Antibody variants against L-rhamnose mutarotase

Our target is L-rhamnose mutarotase from Pseudomonadota, an enzyme that interconverts the two anomers of the sugar rhamnose. The site is a mostly helical surface, bordered by loops, where charged and nonpolar side chains lie close together.

Here is the target sequence: MQIRAFRMSLNPGQEVEYQRRHAEIWPDLAELLKASGIRWYRIFLDREHHALFALMFLEDEHQVDCLPEQAIMQKWWEYMADLMPANADKSPVSVDLEEMFSLYPQVMP

We start from this antibody Fv, made of a VH and a VL chain: VH: QVQLVQSGAEVKKPGASVKVSCKAFGYTFTSSDIHWVRQAPGQGLEWVGWISLKSGNTNYAQKFQGRVTMTRDTSISTAYMELSRLRSDDTAVYYCARDGPDQLEMDIWGQGTMVTVSS VL: DIQMTQSPSSVSASVGDRVTIACRASESILKFLNWYQQRPGKAPQLLIYAADRLQSGVPSRFSGSGSGTDFTLTINSLQPEDFATYYCQQVVNTFFTFGGGTKLEIK

Structure prediction before any mutation:
Amino acid sequence: MQIRAFRMSLNPGQEVEYQRRHAEIWPDLAELLKASGIRWYRIFLDREHHALFALMFLEDEHQVDCLPEQAIMQKWWEYMADLMPANADKSPVSVDLEEMFSLYPQVMP
Amino acid sequence: QVQLVQSGAEVKKPGASVKVSCKAFGYTFTSSDIHWVRQAPGQGLEWVGWISLKSGNTNYAQKFQGRVTMTRDTSISTAYMELSRLRSDDTAVYYCARDGPDQLEMDIWGQGTMVTVSS
Amino acid sequence: DIQMTQSPSSVSASVGDRVTIACRASESILKFLNWYQQRPGKAPQLLIYAADRLQSGVPSRFSGSGSGTDFTLTINSLQPEDFATYYCQQVVNTFFTFGGGTKLEIK
């Protein structure tokens, strides 16, 4: 099991819309994410700094790095691009985060 | 009604270019994307490429890289496909199609535009 | 690079028959597969998306099944209007690939 953490930004005032779109995540996108080896995935908002913190627990033989080449992933990023800073390919601008501590190195259910 | 209406048939000589238009009606143009698909006489469907109508980003089939350009004008709800350096084997019906509410199916197709390339 | 292979390339059948058309992908496409019907002289029409979901307005005699690499379109009671060519299409990556088509002819 591998862990990835990253930070993104949310445009001020888009908090409710961001949450609503994820609550209505496209079923085919959700299936792709699961099939890519994502076992657990949460996104947290720091409202004061408009920062989104994401944490993924990944299978050892995951395919997450192939997601940018998948049609439905690109369409989702395009759909979300009006709510947040995005790269030229519409993927969210993100910064990888470094793990500084782990009390329990195995992922809990 | 939701529909896509394409420009009329074209006859071109080898080496020329053709630009086909695809105008959308009855829905928010930038809420979906446009695919272009061609079909030579008596042959199967061949995907040419895709344009994101919101951003203008494109993906082209490798076979058409360097010869096809897909654009849109959001002010008139119209997508375009331009194919350059035409050859006789580019003779085909060219369809536009939008992707549907599940974002990956081509649920509405234009009527097709016949492009004939002959000397 | 995903190759889509349809079989058979053509099939003759009678009204009322059950017809099965196969589509095979060169690598897993999960359930990202669509089926289209094209009647002579007409634009293609969507029948099935996500491998097994019936498009609105499509008769229930059409069904799709499969996941991964092997997919099937079934017509349970062939009607005269089903005389057409059928195409599968993968939509998993950004280079959408069609199968070669299956022409359904009525005896």
């Amino acid at each position: 099991m591998q862990i990835r953490a990253f930070r993104m930004s949310l445009n001020p005032g888009q908090e409710v819309e961001y949450q609503r779109r994820h609550a209505e995540i496209w079923p085919d996108l959700a299936e792709l994410l699961k099939a890519s080896g994502i076992r657990w995935y949460r996104i947290f908002l720091d409202r004061e700094h408009h920062a989104l913190f994401a944490l993924m627990f990944l299978e050892d033989e995951h395919q997450v790095d192939c997601l940018p080449e998948q049609a439905i992933m690109q369409k989702w990023w395009e759909y979300m691009a009006d709510l947040m800073p995005a790269n030229a390919d519409k993927s969210p601008v993100s910064v990888d985060l470094e793990e500084m501590f782990s009390l329990y190195p195995q992922v809990m259910p | 009604q939701v529909q896509l209406v394409q420009s009329g048939a074209e006859v071109k000589k080898p080496g020329a270019s053709v630009k086909v238009s695809c105008k959308a009606f009855g829905y928010t143009f930038t809420s979906s994307d446009i695919h272009w698909v061609r079909q030579a006489p008596g042959q199967g469907l061949e995907w040419v490429g895709w344009i994101s109508l919101k951003s203008g980003n494109t993906n082209y089939a490798q076979k058409f890289q360097g010869r096809v350009t897909m654009t849109r004008d959001t002010s008139i709800s119209t997508a375009y496909m331009e194919l350059s350096r035409l050859r006789s084997d580019d003779t085909a019906v060219y369809y536009c199609a939008r992707d549907g509410p599940d974002q990956l199916e081509m649920d509405i197709w234009g009527q097709g535009t016949m492009v004939t390339v002959s000397s | 690079d995903i190759q889509m292979t349809q079989s058979p390339s053509s099939v003759s059948a009678s009204v009322g028959d059950r017809v099965t058309i196969a589509c095979r992908a060169s690598e897993s496409i999960l359930k990202f597969l669509n089926w289209y019907q094209q009647r002579p002289g007409k634009a293609p029409q969507l029948l099935i998306y996500a491998a097994d979901r019936l498009q609105s307005g499509v008769p229930s005699r059409f069904s799709g099944s499969g996941s991964g690499t092997d997919f099937t379109l079934t017509i349970n009671s062939l009607q005269p209007e089903d005389f057409a060519t059928y195409y599968c299409q993968q939509v998993v990556n950004t280079f959408f690939t069609f199968g070669g088509g299956t022409k359904l002819e009525i005896k």

Numbering runs sequentially along each chain. Binder residues are labelled VH or VL, and unlabelled ones belong to the target. At the start, VH D33 and VH D99 form salt bridges with K75, VH S55 hydrogen-bonds to E78, and the VL loops lie across L32, A35, A71 and I72.

Every structure and binding change here is a computer prediction, not an observation. We compare each candidate with the template, meaning the best design so far.

We begin with VL L30P, which ranks worse than the template. The leucine, in CDR-L1, rests against L32 and A35. With proline the complex cannot be placed reliably, so we have no new contacts to read. Proline may distort the loop, but that is an inference. We keep leucine.

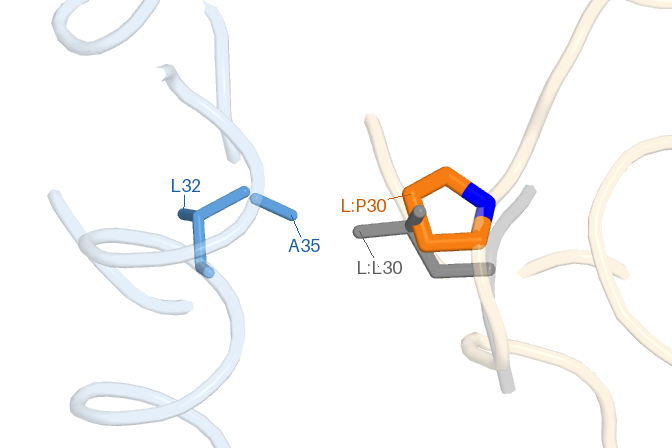
VL L30P beside L32 and A35, with the old side chain gray, the new one orange and target residues blue. Dashes in these pictures mark polar contacts in a single prediction; the description keeps to bonds found in a majority of the models.

VH N57R+D102E gives a predicted gain. In CDR-H2, the asparagine only grazes E78, A88 and K90, whereas the longer, positive arginine forms a salt bridge with E78. Position 102 of VH, in CDR-H3, has no stable contact with either acid in place, though neighbouring VH Q103 gains a hydrogen bond to K75. We cannot divide the credit, and both changes enter the template.

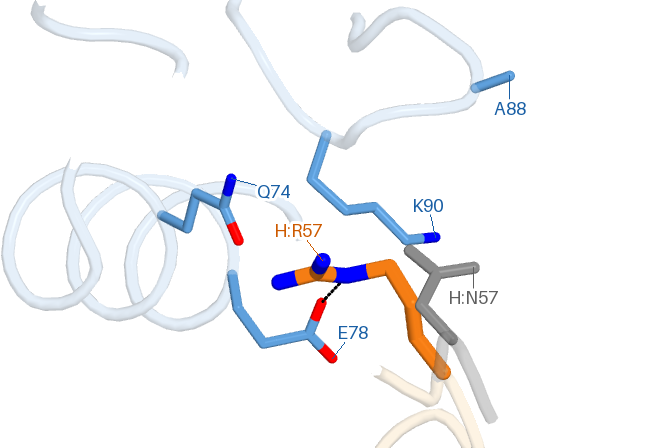
VH N57R with Q74, E78, A88 and K90.

Now take VH Q103F+L104M, which scores far below the template. In CDR-H3, the glutamine touches W26 and hydrogen-bonds to K75, while the leucine nestles against A71, I72 and K75. The candidate yields no trustworthy arrangement. Phenylalanine cannot supply glutamine's polar group, and methionine is more flexible than leucine, so either might be responsible.

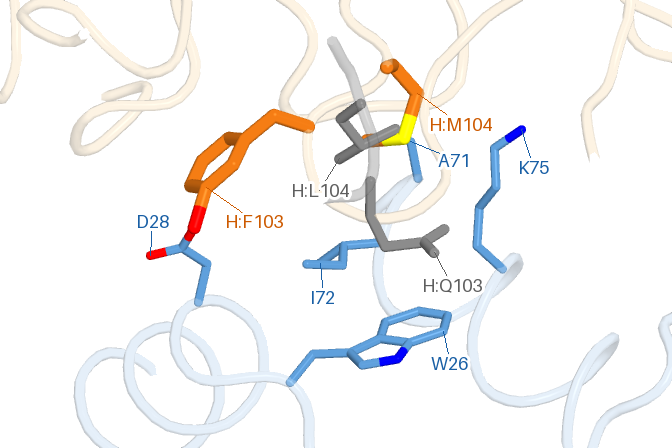
VH Q103F+L104M with W26, D28, A71, I72 and K75.

VH W50Q + VL T94Y ranks about level with the template. The CDR-H2 tryptophan leans on K75, but glutamine makes no lasting contact, and VH D33 ends up near the like charge of E78. In CDR-L3, tyrosine extends threonine's contact with Q74 to A71. The effects may cancel, or both may be small. Neither change is kept.

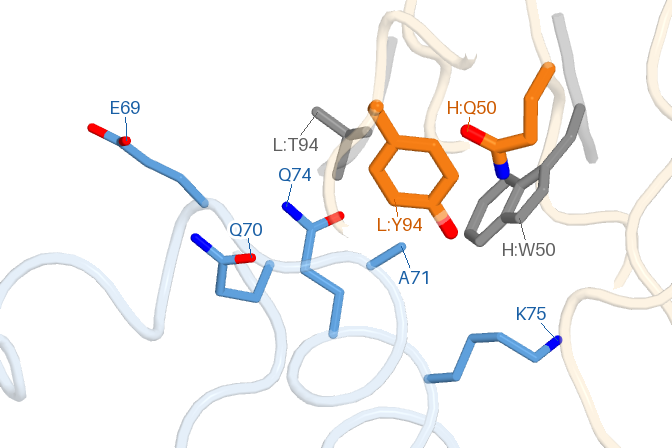
VH W50Q + VL T94Y with E69, Q70, A71, Q74 and K75.

With VL L30Y, the ranking is essentially unchanged. Tyrosine covers L32 and A35 just as leucine does. There seems to be room for a ring here but no reward for it, and leucine stays.

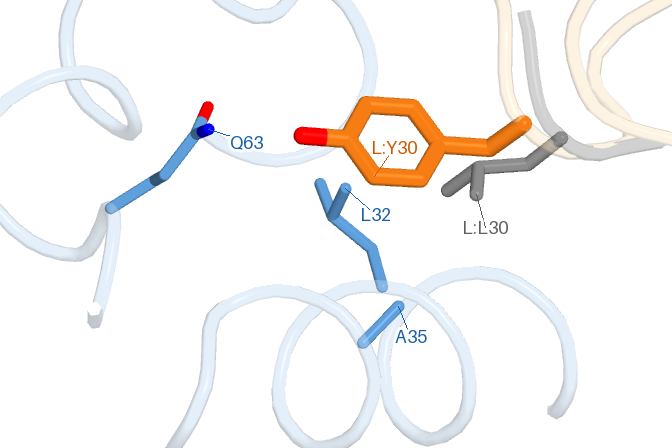
VL L30Y with L32, A35 and Q63.

VL T94V scores above the template. Threonine touches Q74, while valine lies against E69, Q70, A71 and Q74 and makes a main-chain hydrogen bond with the backbone of E69. Trading a hydroxyl for a methyl probably lets CDR-L3 settle closer. Elsewhere, VH R57 reaches D89, and CDR-H3 rearranges its contacts: VH Q103 releases W26 and K75, VH E102 takes up W26, and VH G100 gains a backbone hydrogen bond to K75. We carry the valine forward.

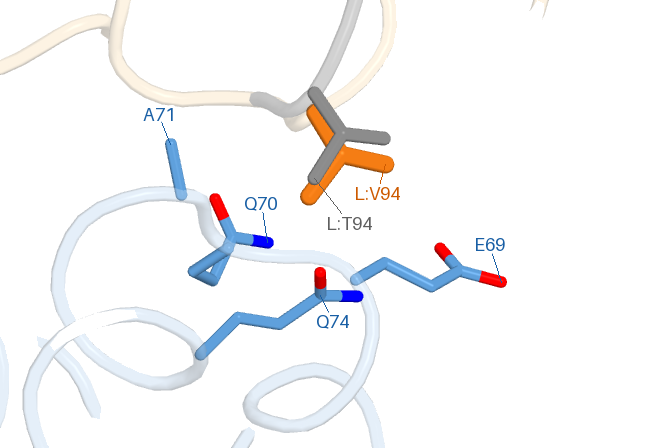
VL T94V with E69, Q70, A71 and Q74.

Next door, VL N93K brings a predicted loss. Asparagine hydrogen-bonds to the backbone of E69, and lysine instead pairs with its charge. But VH N59 loses its hydrogen bond to Q74, and CDR-H3 switches back, with VH Q103 engaging W26 and K75 in place of VH E102 and VH G100. The salt bridge apparently does not repay what is disturbed.

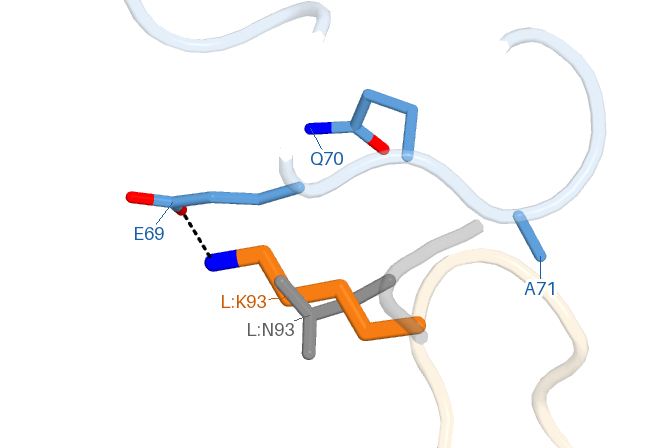
VL N93K with E69, Q70 and A71.

VL L30V scores about the same as the template. The shorter valine retains A35 but no longer reaches L32, which suggests that this particular contact with L32 is dispensable. The template stands.

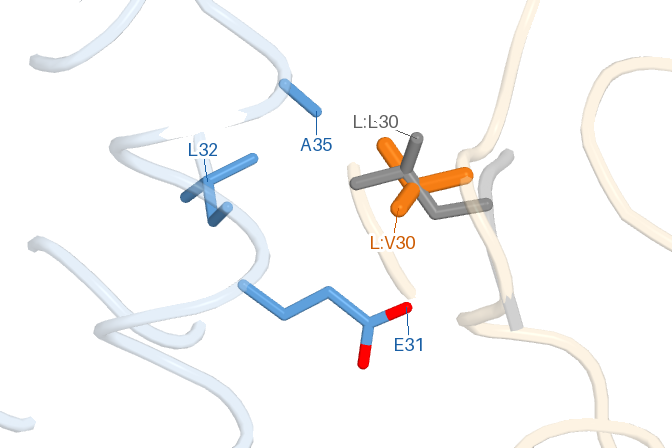
VL L30V with E31, L32 and A35.

For VH D33G+S55K, the predicted loss is large. Glycine in CDR-H1 removes a salt bridge with K75. In CDR-H2, serine's hydrogen bond to E78 gives way to packing and a backbone hydrogen bond, and the lysine forms no salt bridge despite its charge. Depriving K75 of a partner is a plausible cause, though the pair does not isolate it.

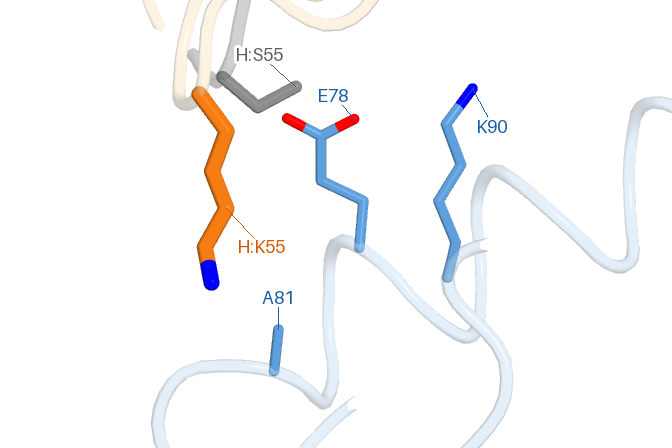
VH S55K with E78, A81 and K90.

VH R57Y + VL F32Y ranks worse. In this template, the arginine hydrogen-bonds to Q74 and lies along D89 and K90, and tyrosine retains only D89. In CDR-L1, the added hydroxyl comes with a hydrogen bond to the backbone of D28, and the ring stays on D28 and I72 but leaves L32. Both positions give something up, so either could account for the result.

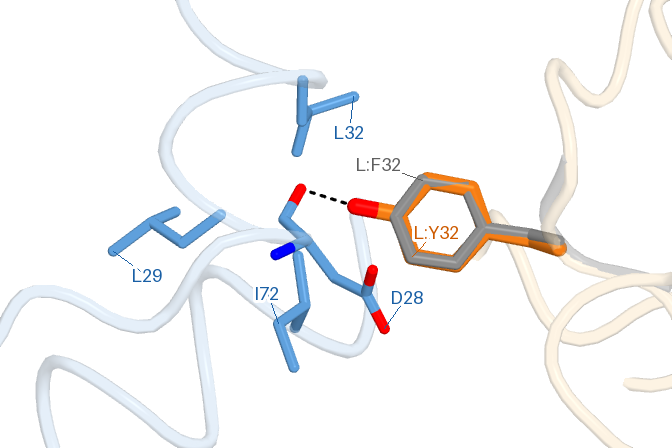
VL F32Y with D28, L29, L32 and I72.

VH S52A+G100A produces no clear predicted gain or loss. In CDR-H2, alanine replaces serine's hydrogen bond to E78 with simple packing. In CDR-H3, the hydrogen bond to K75 survives, as it needs only the backbone. The serine hydroxyl looks expendable, but we adopt neither change.

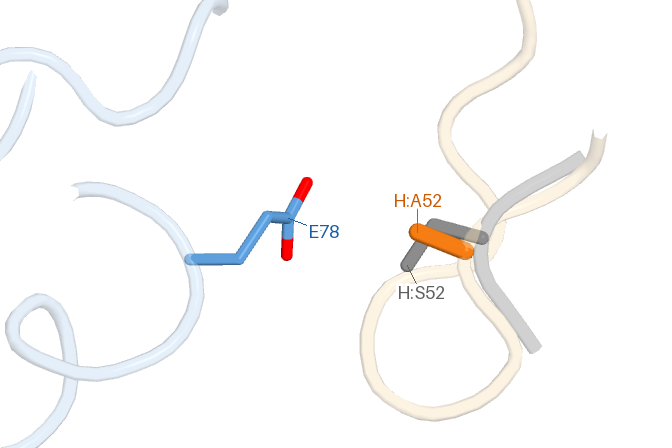
VH S52A beside E78.

VH W50I ranks far worse than the template. Here tryptophan only brushes A71, Q74 and K75, and isoleucine has no persistent contact, so direct contacts explain little. However, VL V94 loses its backbone bond with E69, and CDR-H3 again falls back on VH Q103. The large ring may support the surrounding loops. If so, the tyrosine that earlier accompanied VH W50Q may have compensated for its absence.

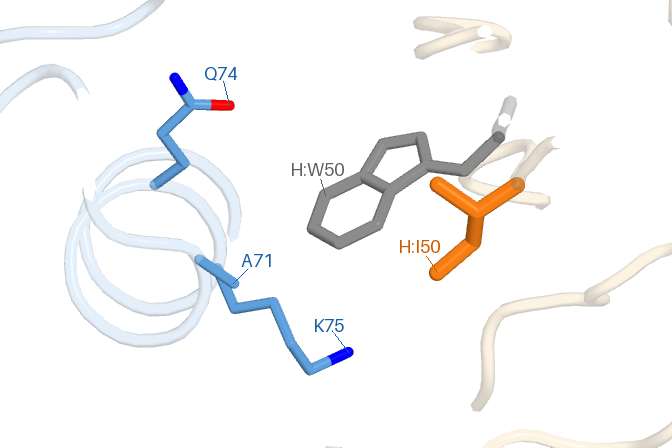
VH W50I with A71, Q74 and K75.

VH W50Q + VL N93I comes out as a large predicted loss. Glutamine again fails to hold the target, and VH D33 again sits near E78. Isoleucine gives up asparagine's hydrogen bond and merely skims E69 and Q70. VH R57 also leaves D89, and CDR-H3 reverts to VH Q103. Both the accompanying change and the template differ from the earlier VH W50Q candidate, so we cannot blame either change alone.

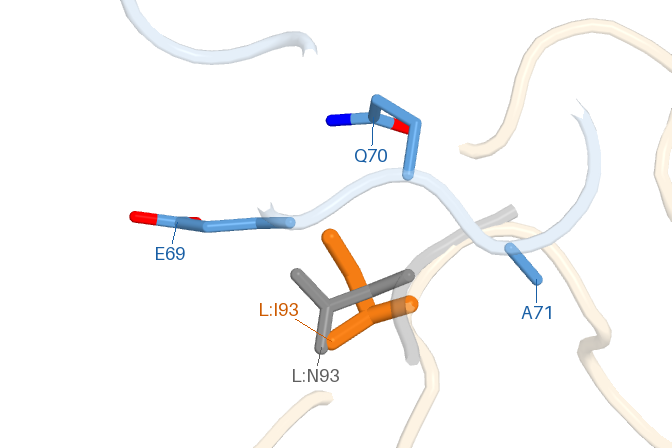
VL N93I with E69, Q70 and A71.

VL L30E scores far below the template. Glutamate keeps A35 and loses L32, but so does valine, at no evident cost. Charge is the likelier explanation, since this helix already carries the acidic D28 and E31. CDR-H3 also trades its VH G100 and VH E102 contacts for those of VH Q103.

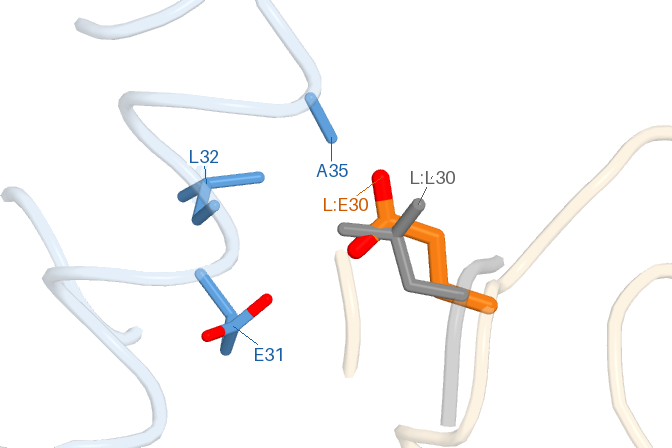
VL L30E with E31, L32 and A35.

VH S52L ranks better. Serine's hydrogen bond to E78 becomes a packing contact, VH W50 and VH R57 both settle against Q74, and the arginine hydrogen-bonds to the backbone of D89. Alanine also touches E78, without a gain in its paired candidate, so leucine's extra bulk may be what improves the fit. Leucine joins the template.

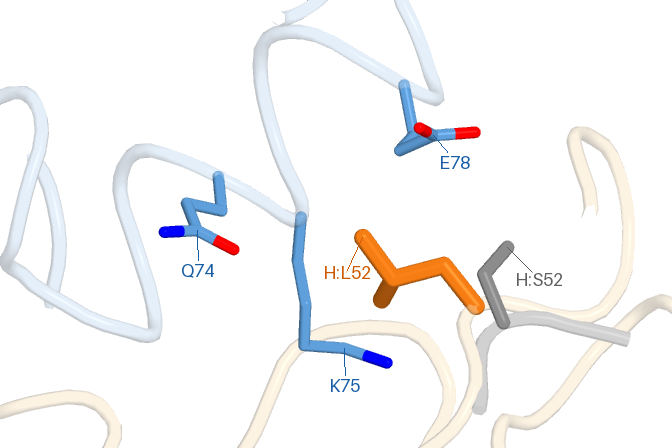
VH S52L with Q74, K75 and E78.

A predicted loss follows from VL V91F. This CDR-L3 valine hardly reaches A71, and phenylalanine makes only glancing contact with D28 and A71. Meanwhile VH W50 loses Q74, VH G100 and VH E102 let go, and VH Q103 engages W26, I72 and K75. Perhaps the ring crowds the neighbouring loops.

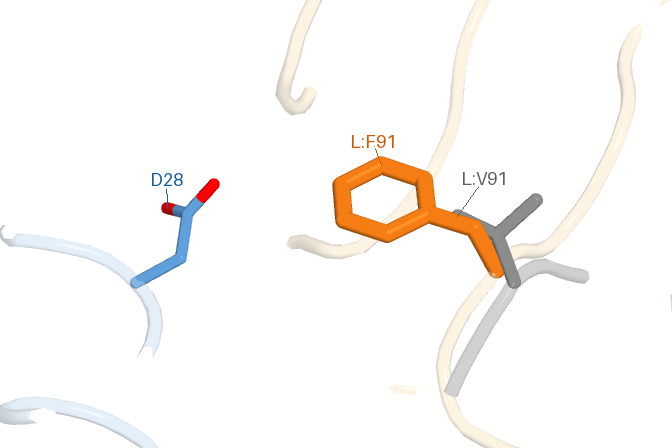
VL V91F near D28.

VH R57N+Q103T scores above the template. Restoring asparagine gives up arginine's contacts with Q74 and D89 for a hydrogen bond to the backbone of A88. Nearby, VH K54 gains packing and a backbone hydrogen bond with E78. Threonine, like the glutamine it replaces, only grazes D28, I72 and K75. We keep both changes without knowing which matters, and note that the arginine from an earlier successful pair is not essential.

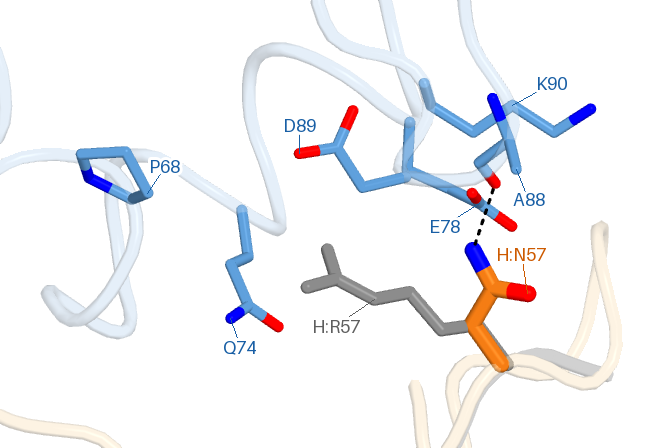
VH R57N with Q74, E78, A88, D89 and K90.

VH S32Y+D99W ranks far worse. The CDR-H1 serine has only a faint contact with K75, and tyrosine has no steady one. In CDR-H3, tryptophan lies on A71 and K75 but removes aspartate's salt bridge. VH W50 loses those same residues, and VH G100 loses its bond to K75. A new salt bridge from VL R53 to D28 and contact between VL V94 and Q70 apparently cannot offset the disruption around that lysine.

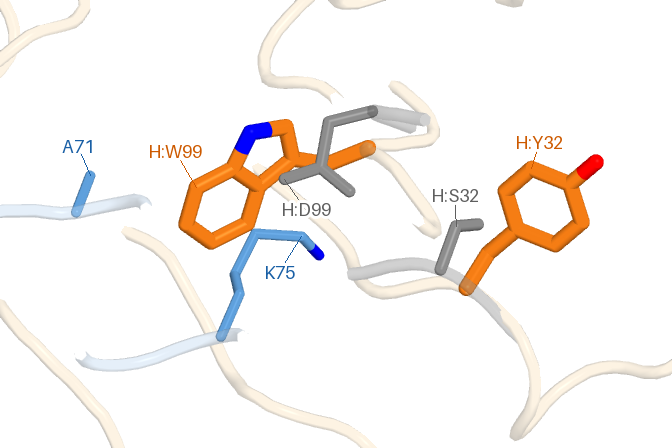
VH S32Y+D99W with A71 and K75.

The best design overall therefore carries VH S52L+D102E+Q103T and VL T94V. It ranks far better than the start, and its interface is modelled with confidence.

Its sequence is: VH: QVQLVQSGAEVKKPGASVKVSCKAFGYTFTSSDIHWVRQAPGQGLEWVGWILLKSGNTNYAQKFQGRVTMTRDTSISTAYMELSRLRSDDTAVYYCARDGPETLEMDIWGQGTMVTVSS VL: DIQMTQSPSSVSASVGDRVTIACRASESILKFLNWYQQRPGKAPQLLIYAADRLQSGVPSRFSGSGSGTDFTLTINSLQPEDFATYYCQQVVNVFFTFGGGTKLEIK

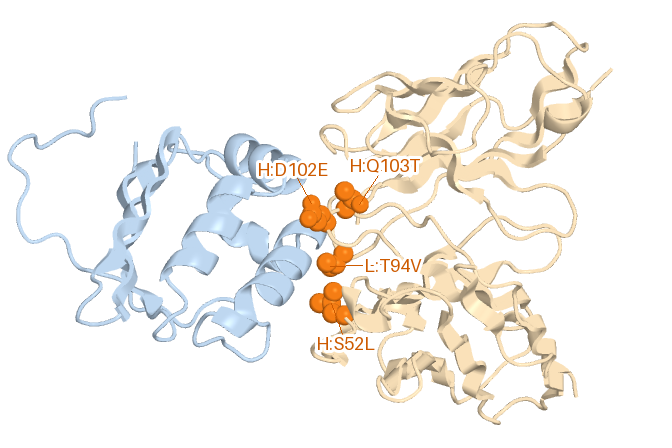
The whole final complex, with the target pale blue, the binder pale orange and side chains that differ from the start as orange spheres.

So what does this target want? Around K75, the predictions favor acids at VH 33 and VH 99, supported by the backbone of VH G100. Over A71 and its neighbours they favor nonpolar cover from VH W50, VH L104 and VL F96, with VL F32 spanning D28, L32 and I72.

In CDR-L3, they favor valine at VL 91 and VL 94, asparagine at VL 93, and backbone hydrogen bonds from VL V92 and VL V94 to A71 and E69. Beside E78, leucine is preferred at VH 52, while polar VH S55, VH N57 and VH N59 bond to E78, A88 and Q74. VL 30 accepts leucine, valine or tyrosine against A35.

The predictions argue against proline or an acid at VL 30, a ring at VL 91, lysine at VL 93 and isoleucine at VH 50. Both pairs that strip an acid from beside K75 bring large predicted losses. And they favor judging a new salt bridge or hydrogen bond together with whatever the rest of the interface gives up for it.